Binder design review: alpha/beta hydrolase fold-3 domain-containing protein

The target is a bacterial alpha/beta hydrolase fold-3 domain-containing protein.

Target sequence: MLAQGLKPARIAVAGDSAGGGLTVATLVAIRDAKLPLPGAGACLSPWVDLEGIGESMTTKADVDPIVQKAGLLQMAAAYLGGKAPRTPLAAPLYADLSGLPPLLILLIQVGTAETLLDDASRLAERARKAGVTVSYEPWESMIHVWHLFAPMLDEGQQAIDHIGDFVRKQAA

Starting binder sequence: FYLPVTLLSVNDDDDDDGSITARPVIYNFEEEMEETGKTGIEILEAAIDRIIEVYLELLEELN

Predicted structure:
């Protein structure tokens, strides 16, 4: 019983952008299947709101060189295929997160130069209200999934190292 | 666009830092739609099922 809980604690699910949303959806699906939850989830620049209604979609539009609301809404339409835009599977911001605590901890990383900043901040707020332990890390001046620039940007490698530390902490 | 998800597992035999093994599960959403004709929701369901499958494989390996 306790040994099974310790083994899942060594596993984390991580994803970026749409994969960040998929990470949350997968954790919810594991809970719904009554399977043992992994010890951690990590969402990197997550996209979790298919309506693009976060305030940062407007206030960060001039500083985000990659992600803009119009493009996101086009991709959301393909995702939804006519389904409701708040369908939790596709828009995990609206998922019921109440069954994830106390064993799972969630790391959320996002750059402050991202239109998705408030996807991440709203996800963190909803997860915390559901009782999930959340480490919310807004990284000043970073852009969408800046982790990809780690070979030439110190902050990229530093953010990756934070993920490793976070996962190891839960595994211990 | 891509749906990049990775399962991470921490090696229990390592020093203070513990090594991490990564098992990526990556879907190209547009490519899957074009090739299969599936709805976006169906692709998401399949991706979730695959990620859970990999998760359960990792749990088995740790035991």
């Amino acid at each position: 019983m306790l040994a099974q809980g310790l083994k899942p604690a060594r596993i984390a699910v991580a994803g970026d952008s749409a994969g960040g949303g998929l990470t949350v959806a997968t954790l919810v699906a594991i809970r719904d299947a009554k399977l043992p939850l992994p010890g951690a989830g990590a969402c990197l620049s997550p996209w979790v709101d298919l309506e693009g209604i976060g305030e940062s979609m407007t206030t960060k539009a001039d500083v985000d060189p990659i992600v803009q609301k119009a493009g996101l809404l086009q991709m959301a339409a393909a995702y939804l295929g006519g389904k409701a835009p708040r369908t939790p599977l596709a828009a995990p911001l609206y998922a019921d997160l109440s069954g994830l605590p106390p064993l799972l901890i969630l790391l959320i990383q996002v750059g402050t130069a991202e239109t998705l900043l408030d996807d991440a901040s709203r996800l963190a707020e909803r997860a915390r209200k559901a009782g999930v332990t959340v480490s919310y890390e807004p990284w000043e001046s970073m852009i969408h999934v800046w982790h990809l620039f780690a070979p030439m940007l110190d902050e990229g490698q530093q953010a990756i190292d934070h993920i490793g530390d976070f996962v190891r902490k839960q595994a211990a | 666009f891509y749906l990049p998800v990775t399962l991470l597992s921490v090696n229990d035999d390592d020093d203070d830092d513990g090594s991490i093994t990564a098992r990526p599960v990556i879907y190209n959403f547009e490519e899957e739609m074009e090739e299969t004709g599936k709805t976006g929701i169906e692709i998401l369901e399949a991706a979730i099922d695959r990620i859970i499958e990999v998760y359960l494989e990792l749990l088995e390996e740790l035991n």

Every structure and binding change described here is a computational prediction, not an experimental observation.

The first trial changes L to F at position 58 and L to I at position 59, both in the binder's second helix. For this variant, predicted affinity declines relative to the starting design. F58 still rests against the target's I11, but I59 keeps only the target's P8, losing K7 and I11. Isoleucine branches close to the backbone and may lack leucine's reach, though either change could be responsible. The starting design remains the current lead.

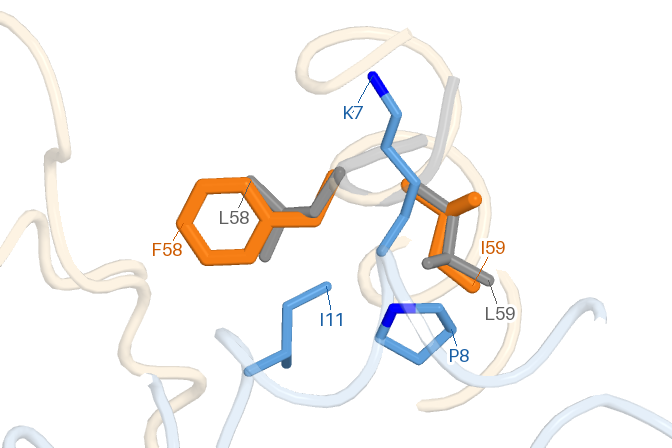
L to F at position 58 and L to I at position 59, near target K7, P8 and I11, with old side chains gray, new ones orange and target residues blue. The close-ups each come from a single predicted structure, whose polar contacts are dashed; the text follows the consensus of the predictions, so the two can differ.

The second trial changes F to Y at position 29, in the first helix, and L to E at position 59. Modelled binding deteriorates. Y29 keeps the target's Y79 but loses A78, while E59 only grazes P8, I11 and P36 on the target. A carboxylate is probably a poor substitute for leucine on this nonpolar patch. Neither change is kept.

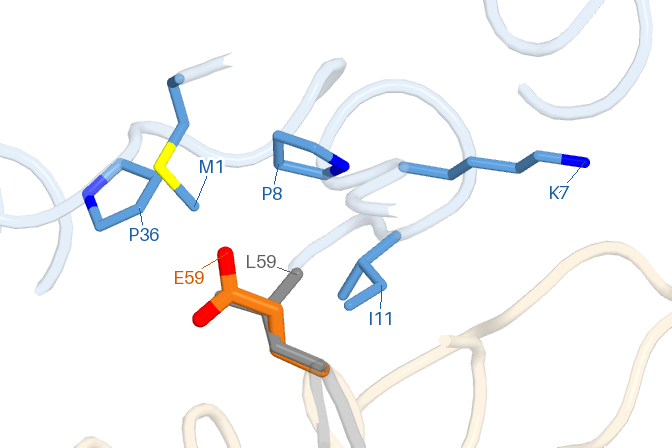
L to E at position 59, with target K7, P8, I11 and P36.

The third trial pairs F to Y at position 29 with L to P at position 62, near the binder's C-terminus. The prediction is that binding is down. Y29 now forms a hydrogen bond with the backbone of target Y79, again without touching A78. L62 lies against target K7 and I11 and hydrogen-bonds to K7 through its backbone, whereas P62 only brushes target G5. Proline has no amide hydrogen and tends to disrupt helices, which may explain the lost contacts. The lead is unchanged.

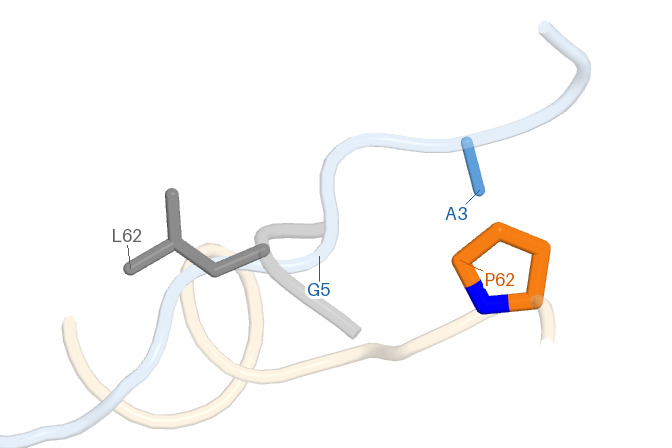
L to P at position 62, with the old binder laid onto the new pose and target A3 and G5 drawn.

The fourth trial changes L to H at position 3, in the first strand, and L to Y at position 44, in the second helix. The model estimates that the pair diminishes binding. H3 keeps the target's A18 but gives up Y79. Y44 also leaves target Y79, reaching L22 and A25 and hydrogen-bonding to the backbone of G21, L22 and L89. These new bonds apparently do not make up for the nonpolar contact lost around Y79, and both leucines stay.

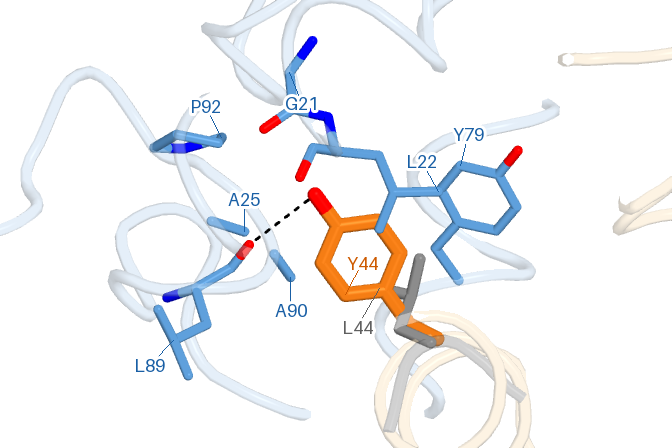
L to Y at position 44, with target G21, L22, A25, Y79, L89 and A90.

The fifth trial changes V to Q at position 5, in the first strand, and E to I at position 45, in the second helix. The variant is expected to bind more weakly than the current lead. Q5 keeps target L22 and hydrogen-bonds to T23 and the backbone of G19, while I45 touches target L89 just as the glutamate does. However, binder F1 loses target A18 and W47, and binder L3 loses Y79. The longer, polar glutamine may unsettle the start of the strand. The pair is set aside.

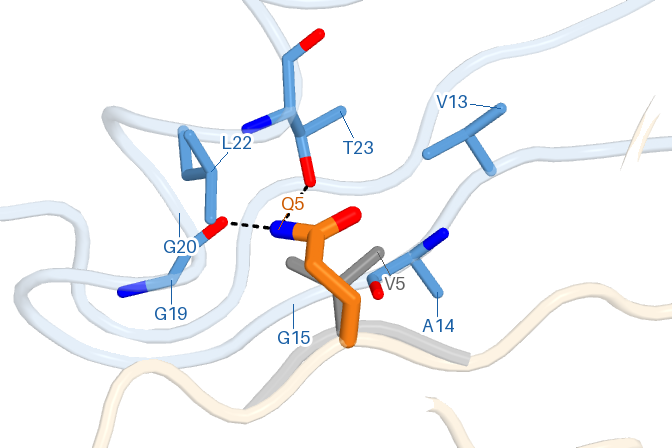
V to Q at position 5, with target G19, L22 and T23 among the surrounding residues.

The sixth trial changes I to V at position 52 and L to I at position 58, both in the second helix. With these introduced, binding is predicted to stay about the same. The shorter V52 gives up firm contact with target A29 and I30, and I58 still meets target I11. A slightly smaller nonpolar side chain seems tolerable at 52, but the starting design stays in the lead.

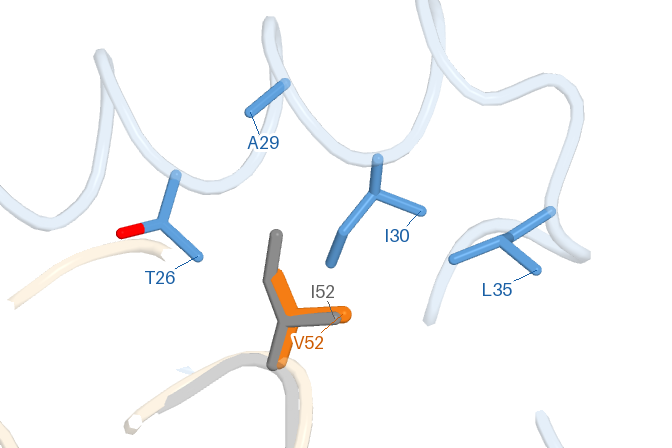
I to V at position 52, with target T26, A29, I30 and L35.

The seventh trial changes V to I at position 10, in the first strand, and I to W at position 52. For this variant, computed affinity declines sharply. I10 preserves the backbone hydrogen bond to target R10 and the contacts with V167, R168 and A171. W52 leaves target A29 and I30 for A33 and L35. Since valine is tolerated there, excess bulk at 52 is a likelier cause than the lost contacts alone, although I10 is not cleared. Both are dropped.

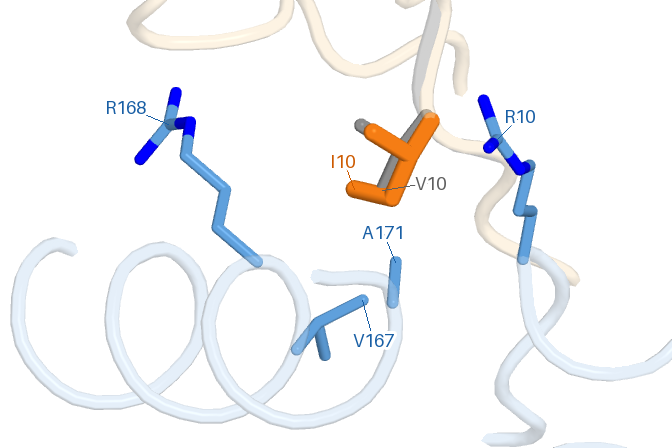
V to I at position 10, with target R10, V167, R168 and A171.

The eighth trial changes F to Y at position 1, the binder's N-terminus, and L to F at position 8, in the first strand. Predicted binding deteriorates. Y1 touches the same target residues as F1, namely A18, W47, M75 and Y79. F8 keeps the backbone hydrogen bond to target A12 and adds contact with A14. Binder P4 loses its packing against target D16, but the contacts offer little explanation for the decline. The lead stands.

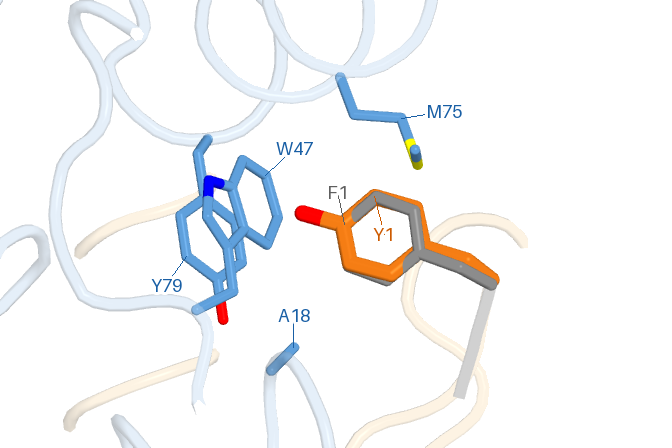
F to Y at position 1, with target A18, W47, M75 and Y79.

The ninth trial changes L to E at both positions 7 and 8. The model's call is that binding is far down. Position 7 loses its close contact with target V13, position 8 loses its backbone hydrogen bond to target A12, and the bond between binder P4 and target D16 also goes. Adjacent negative charges against a nonpolar target strand probably loosen the pairing of the two strands. The leucines are retained.

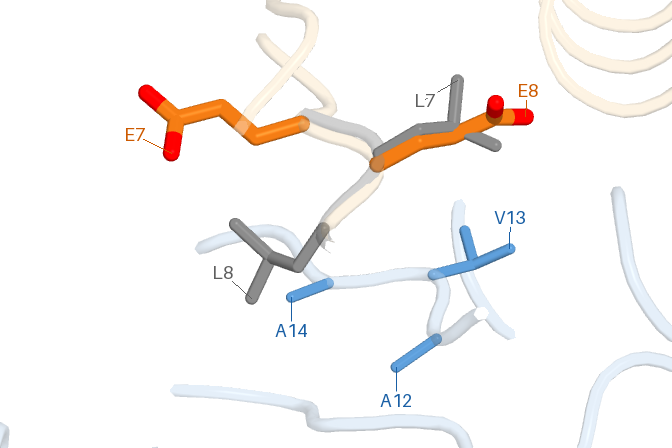
L to E at positions 7 and 8, with the old binder laid onto the new pose and target A12, V13 and A14 drawn.

The tenth trial changes P to T at position 4, in the first strand, and L to T at position 58. The model estimates that this boosts binding. T4 gives up proline's backbone hydrogen bond and packing with target D16 and only skims the nearby residues, while T58 still touches target I11. Threonine generally suits a strand better than proline, but the contacts do not explain the gain, and neither change can be credited alone. This variant becomes the current lead, carrying T4 and T58 forward.

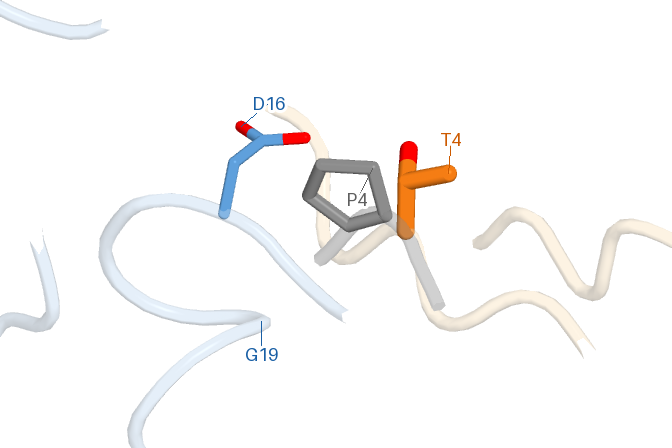
P to T at position 4, with target D16 and G19.

The eleventh trial changes L to F at position 8 and I to N at position 20, in the second strand. Weaker binding than the current lead is expected. F8 again adds target A14. N20 has no lasting contact where I20 lies against target G164 and R168. Binder V10 also loses target V167 and R168, and binder G18 loses its hydrogen bond to R168. A nonpolar residue at 20 may hold this region against the target's C-terminal helix, though F8 could contribute to the decline. Neither is adopted.

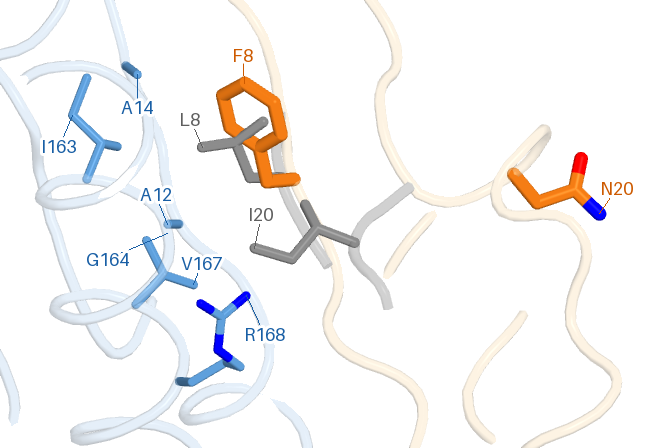
L to F at position 8 and I to N at position 20, with target A12, A14, G164, V167 and R168.

The twelfth trial changes T to I at position 6, in the first strand, and M to Y at position 33, in the first helix. If these are introduced, modelled binding stays about the same. I6 keeps the backbone hydrogen bond to target A14, plausibly because both residues are beta-branched and comfortable in a strand. M33 only grazes target A78 and Y33 has no stable contact, so little is at stake there. The lead does not change.

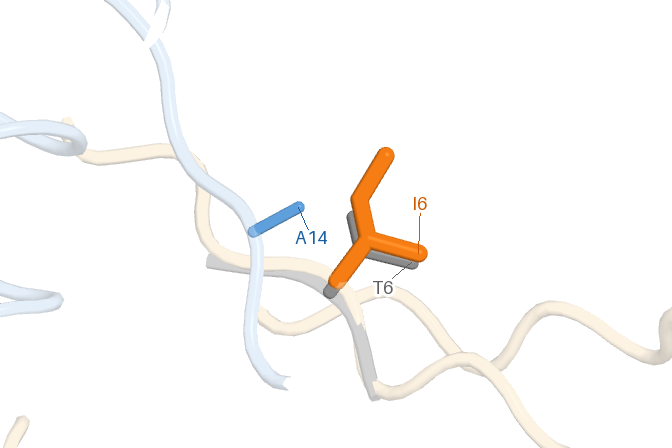
T to I at position 6, with target A14.

The thirteenth trial changes G to L at position 40 and Y to W at position 55, both in the second helix. For this variant, predicted affinity falls steeply. L40 reaches target Y79 and L80, where glycine makes almost no contact. W55 keeps the tyrosine's contacts and its hydrogen bond to the backbone of target P36, adding P8 and L37. Yet binder F29, E45 and L56 lose target A78, L89 and L35, respectively. The added bulk at either site may prop the helices out of position. Both changes are discarded.

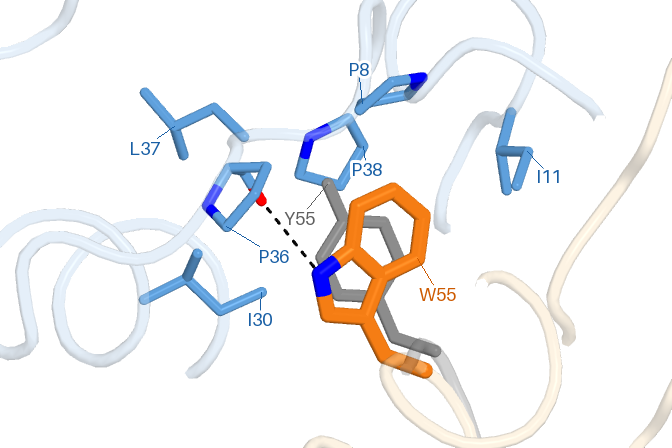
Y to W at position 55, with target P8, I11, I30, P36, L37 and P38.

The fourteenth trial changes L to F at position 7 and L to Y at position 8. Computed binding deteriorates markedly. F7 presses against target V13, which L7 only brushes in the current lead, and Y8 keeps the bond to target A12 while adding A14. Elsewhere, binder V10 loses target R168 and binder I20 loses G164. Neighboring rings may crowd the strand interface enough to shift these residues. The lead is kept.

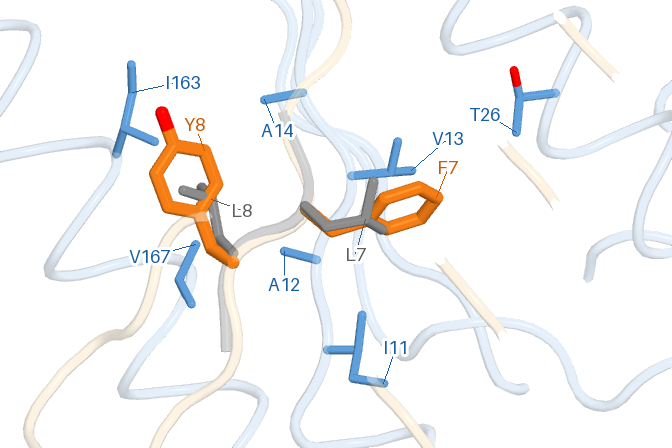
L to F at position 7 and L to Y at position 8, with target I11, A12, V13 and A14.

The fifteenth trial changes D to P at position 12, in a loop, and N to D at position 28, in the second strand. The prediction here is that binding is flat. P12 gives up the salt bridge to target R10, and position 28 has no lasting target contact either way. The salt bridge therefore seems to contribute little, as is common for charge pairs exposed to water. Neither change is carried forward.

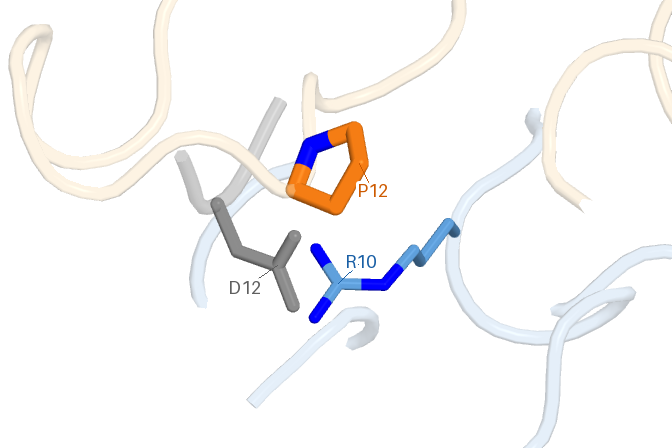
D to P at position 12, with target R10.

The sixteenth trial changes T to Y at position 6 and I to Q at position 51, in the second helix. The model estimates that these greatly diminish binding. Y6 keeps the backbone hydrogen bond to target A14 and adds side-chain contact with it. Q51 keeps target T26 but loses L22. A polar amide beside that leucine is a plausible cause, as is a large ring in place of a beta-branched residue at 6. The lead is unaffected.

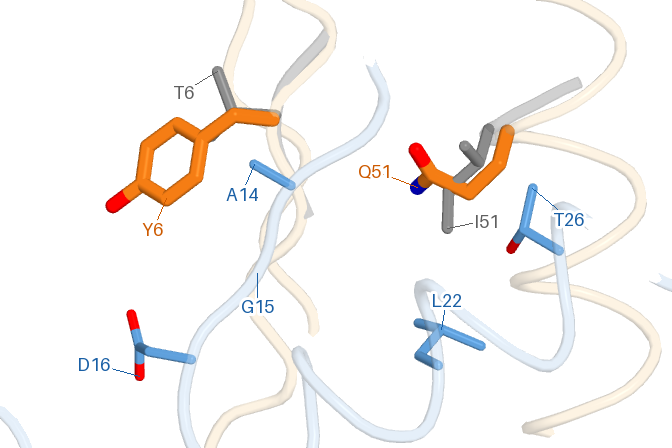
T to Y at position 6 and I to Q at position 51, with target A14, L22 and T26.

The seventeenth trial changes T back to P at position 4 and F to V at position 29. Binding is expected to be on par with the current lead. P4 restores the backbone hydrogen bond to target D16, and V29 keeps target Y79 while losing A78. Unless the two effects cancel, neither T4 nor a ring at 29 is essential, and losing A78 is unlikely by itself to explain the Y29 results. The lead keeps T4 and F29.

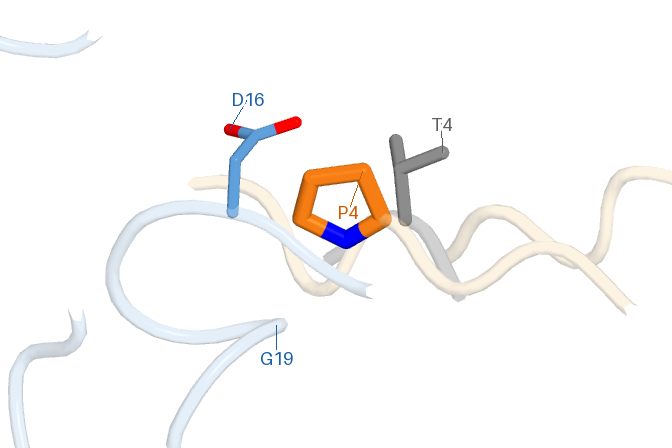
T to P at position 4, with target D16 and G19.

The eighteenth trial changes F to M at position 1 and L to I at position 7. With these introduced, binding is predicted to improve. M1 meets target M75 and Y79, as F1 does in the current lead. I7 sits firmly against target V13, though binder D12 loses its salt bridge to target R10. F7 also reaches V13, so any advantage of isoleucine probably comes from making that contact with a compact, strand-favoring side chain. The flexible methionine may help too. Both changes are kept.

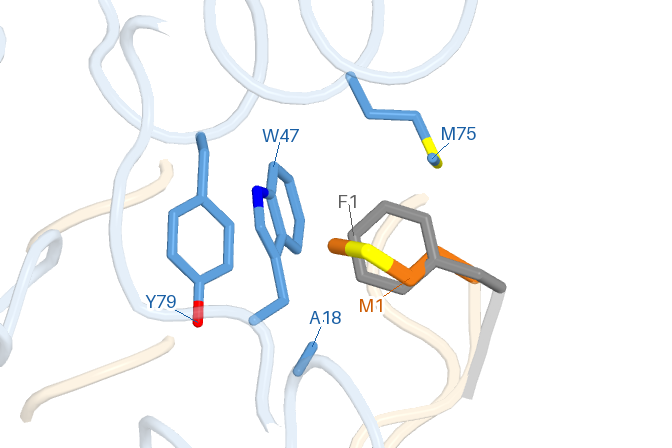
F to M at position 1, with target A18, W47, M75 and Y79.

This last variant is the best design overall and is predicted to bind more strongly than the start, with a confidently modelled interface. It carries F to M at position 1, P to T at position 4, L to I at position 7 and L to T at position 58.

Final binder sequence: MYLTVTILSVNDDDDDDGSITARPVIYNFEEEMEETGKTGIEILEAAIDRIIEVYLETLEELN

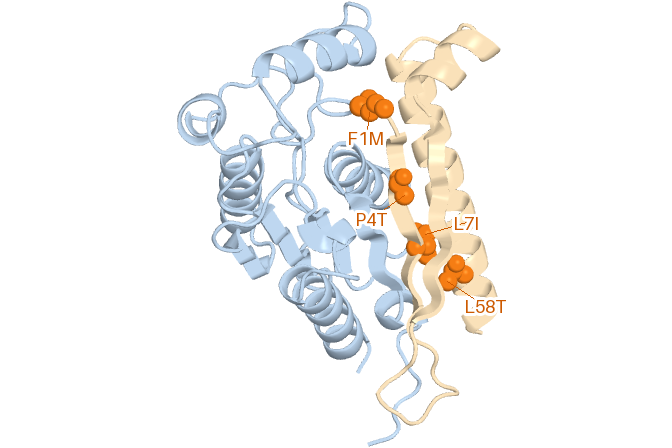
The final complex, with the target pale blue, the binder pale orange and the side chains that differ from the start as orange spheres.

The predictions favor a binder that pairs a strand with the target's own, with binder positions 6, 8 and 10 making backbone hydrogen bonds to target A14, A12 and R10. Along that strand they favor T or I at 6 and modest aliphatic side chains at 3, 5, 7, 8 and 10. Nonpolar residues at binder positions 1, 3, 29 and 44 surround target Y79, while binder V10 and I20 cover the target helix around R168. On the binder's second helix, the favored arrangement is aliphatic residues at 48, 51 and 52 against target L22 through I30, tyrosine at 55 bonding to the backbone of target P36, and leucines at 59 and 62 against target K7 and I11. Threonine suffices at 58, and positions 12, 28 and 33 appear tolerant.

Because every change is tested in a pair, the cautions are inferences. The predictions disfavor designs with charges at binder positions 7, 8 or 59, polar replacements at 3, 5, 20 or 51, or proline at 62. They also disfavor those with rings at 6, 7 or 8, tyrosine at 29 or 44, tryptophan at 52 or 55, or leucine in place of G40. Extra contacts and hydrogen bonds repeatedly accompany weaker predicted binding, so the model favors well-fitting nonpolar side chains that leave the rest of the interface in place.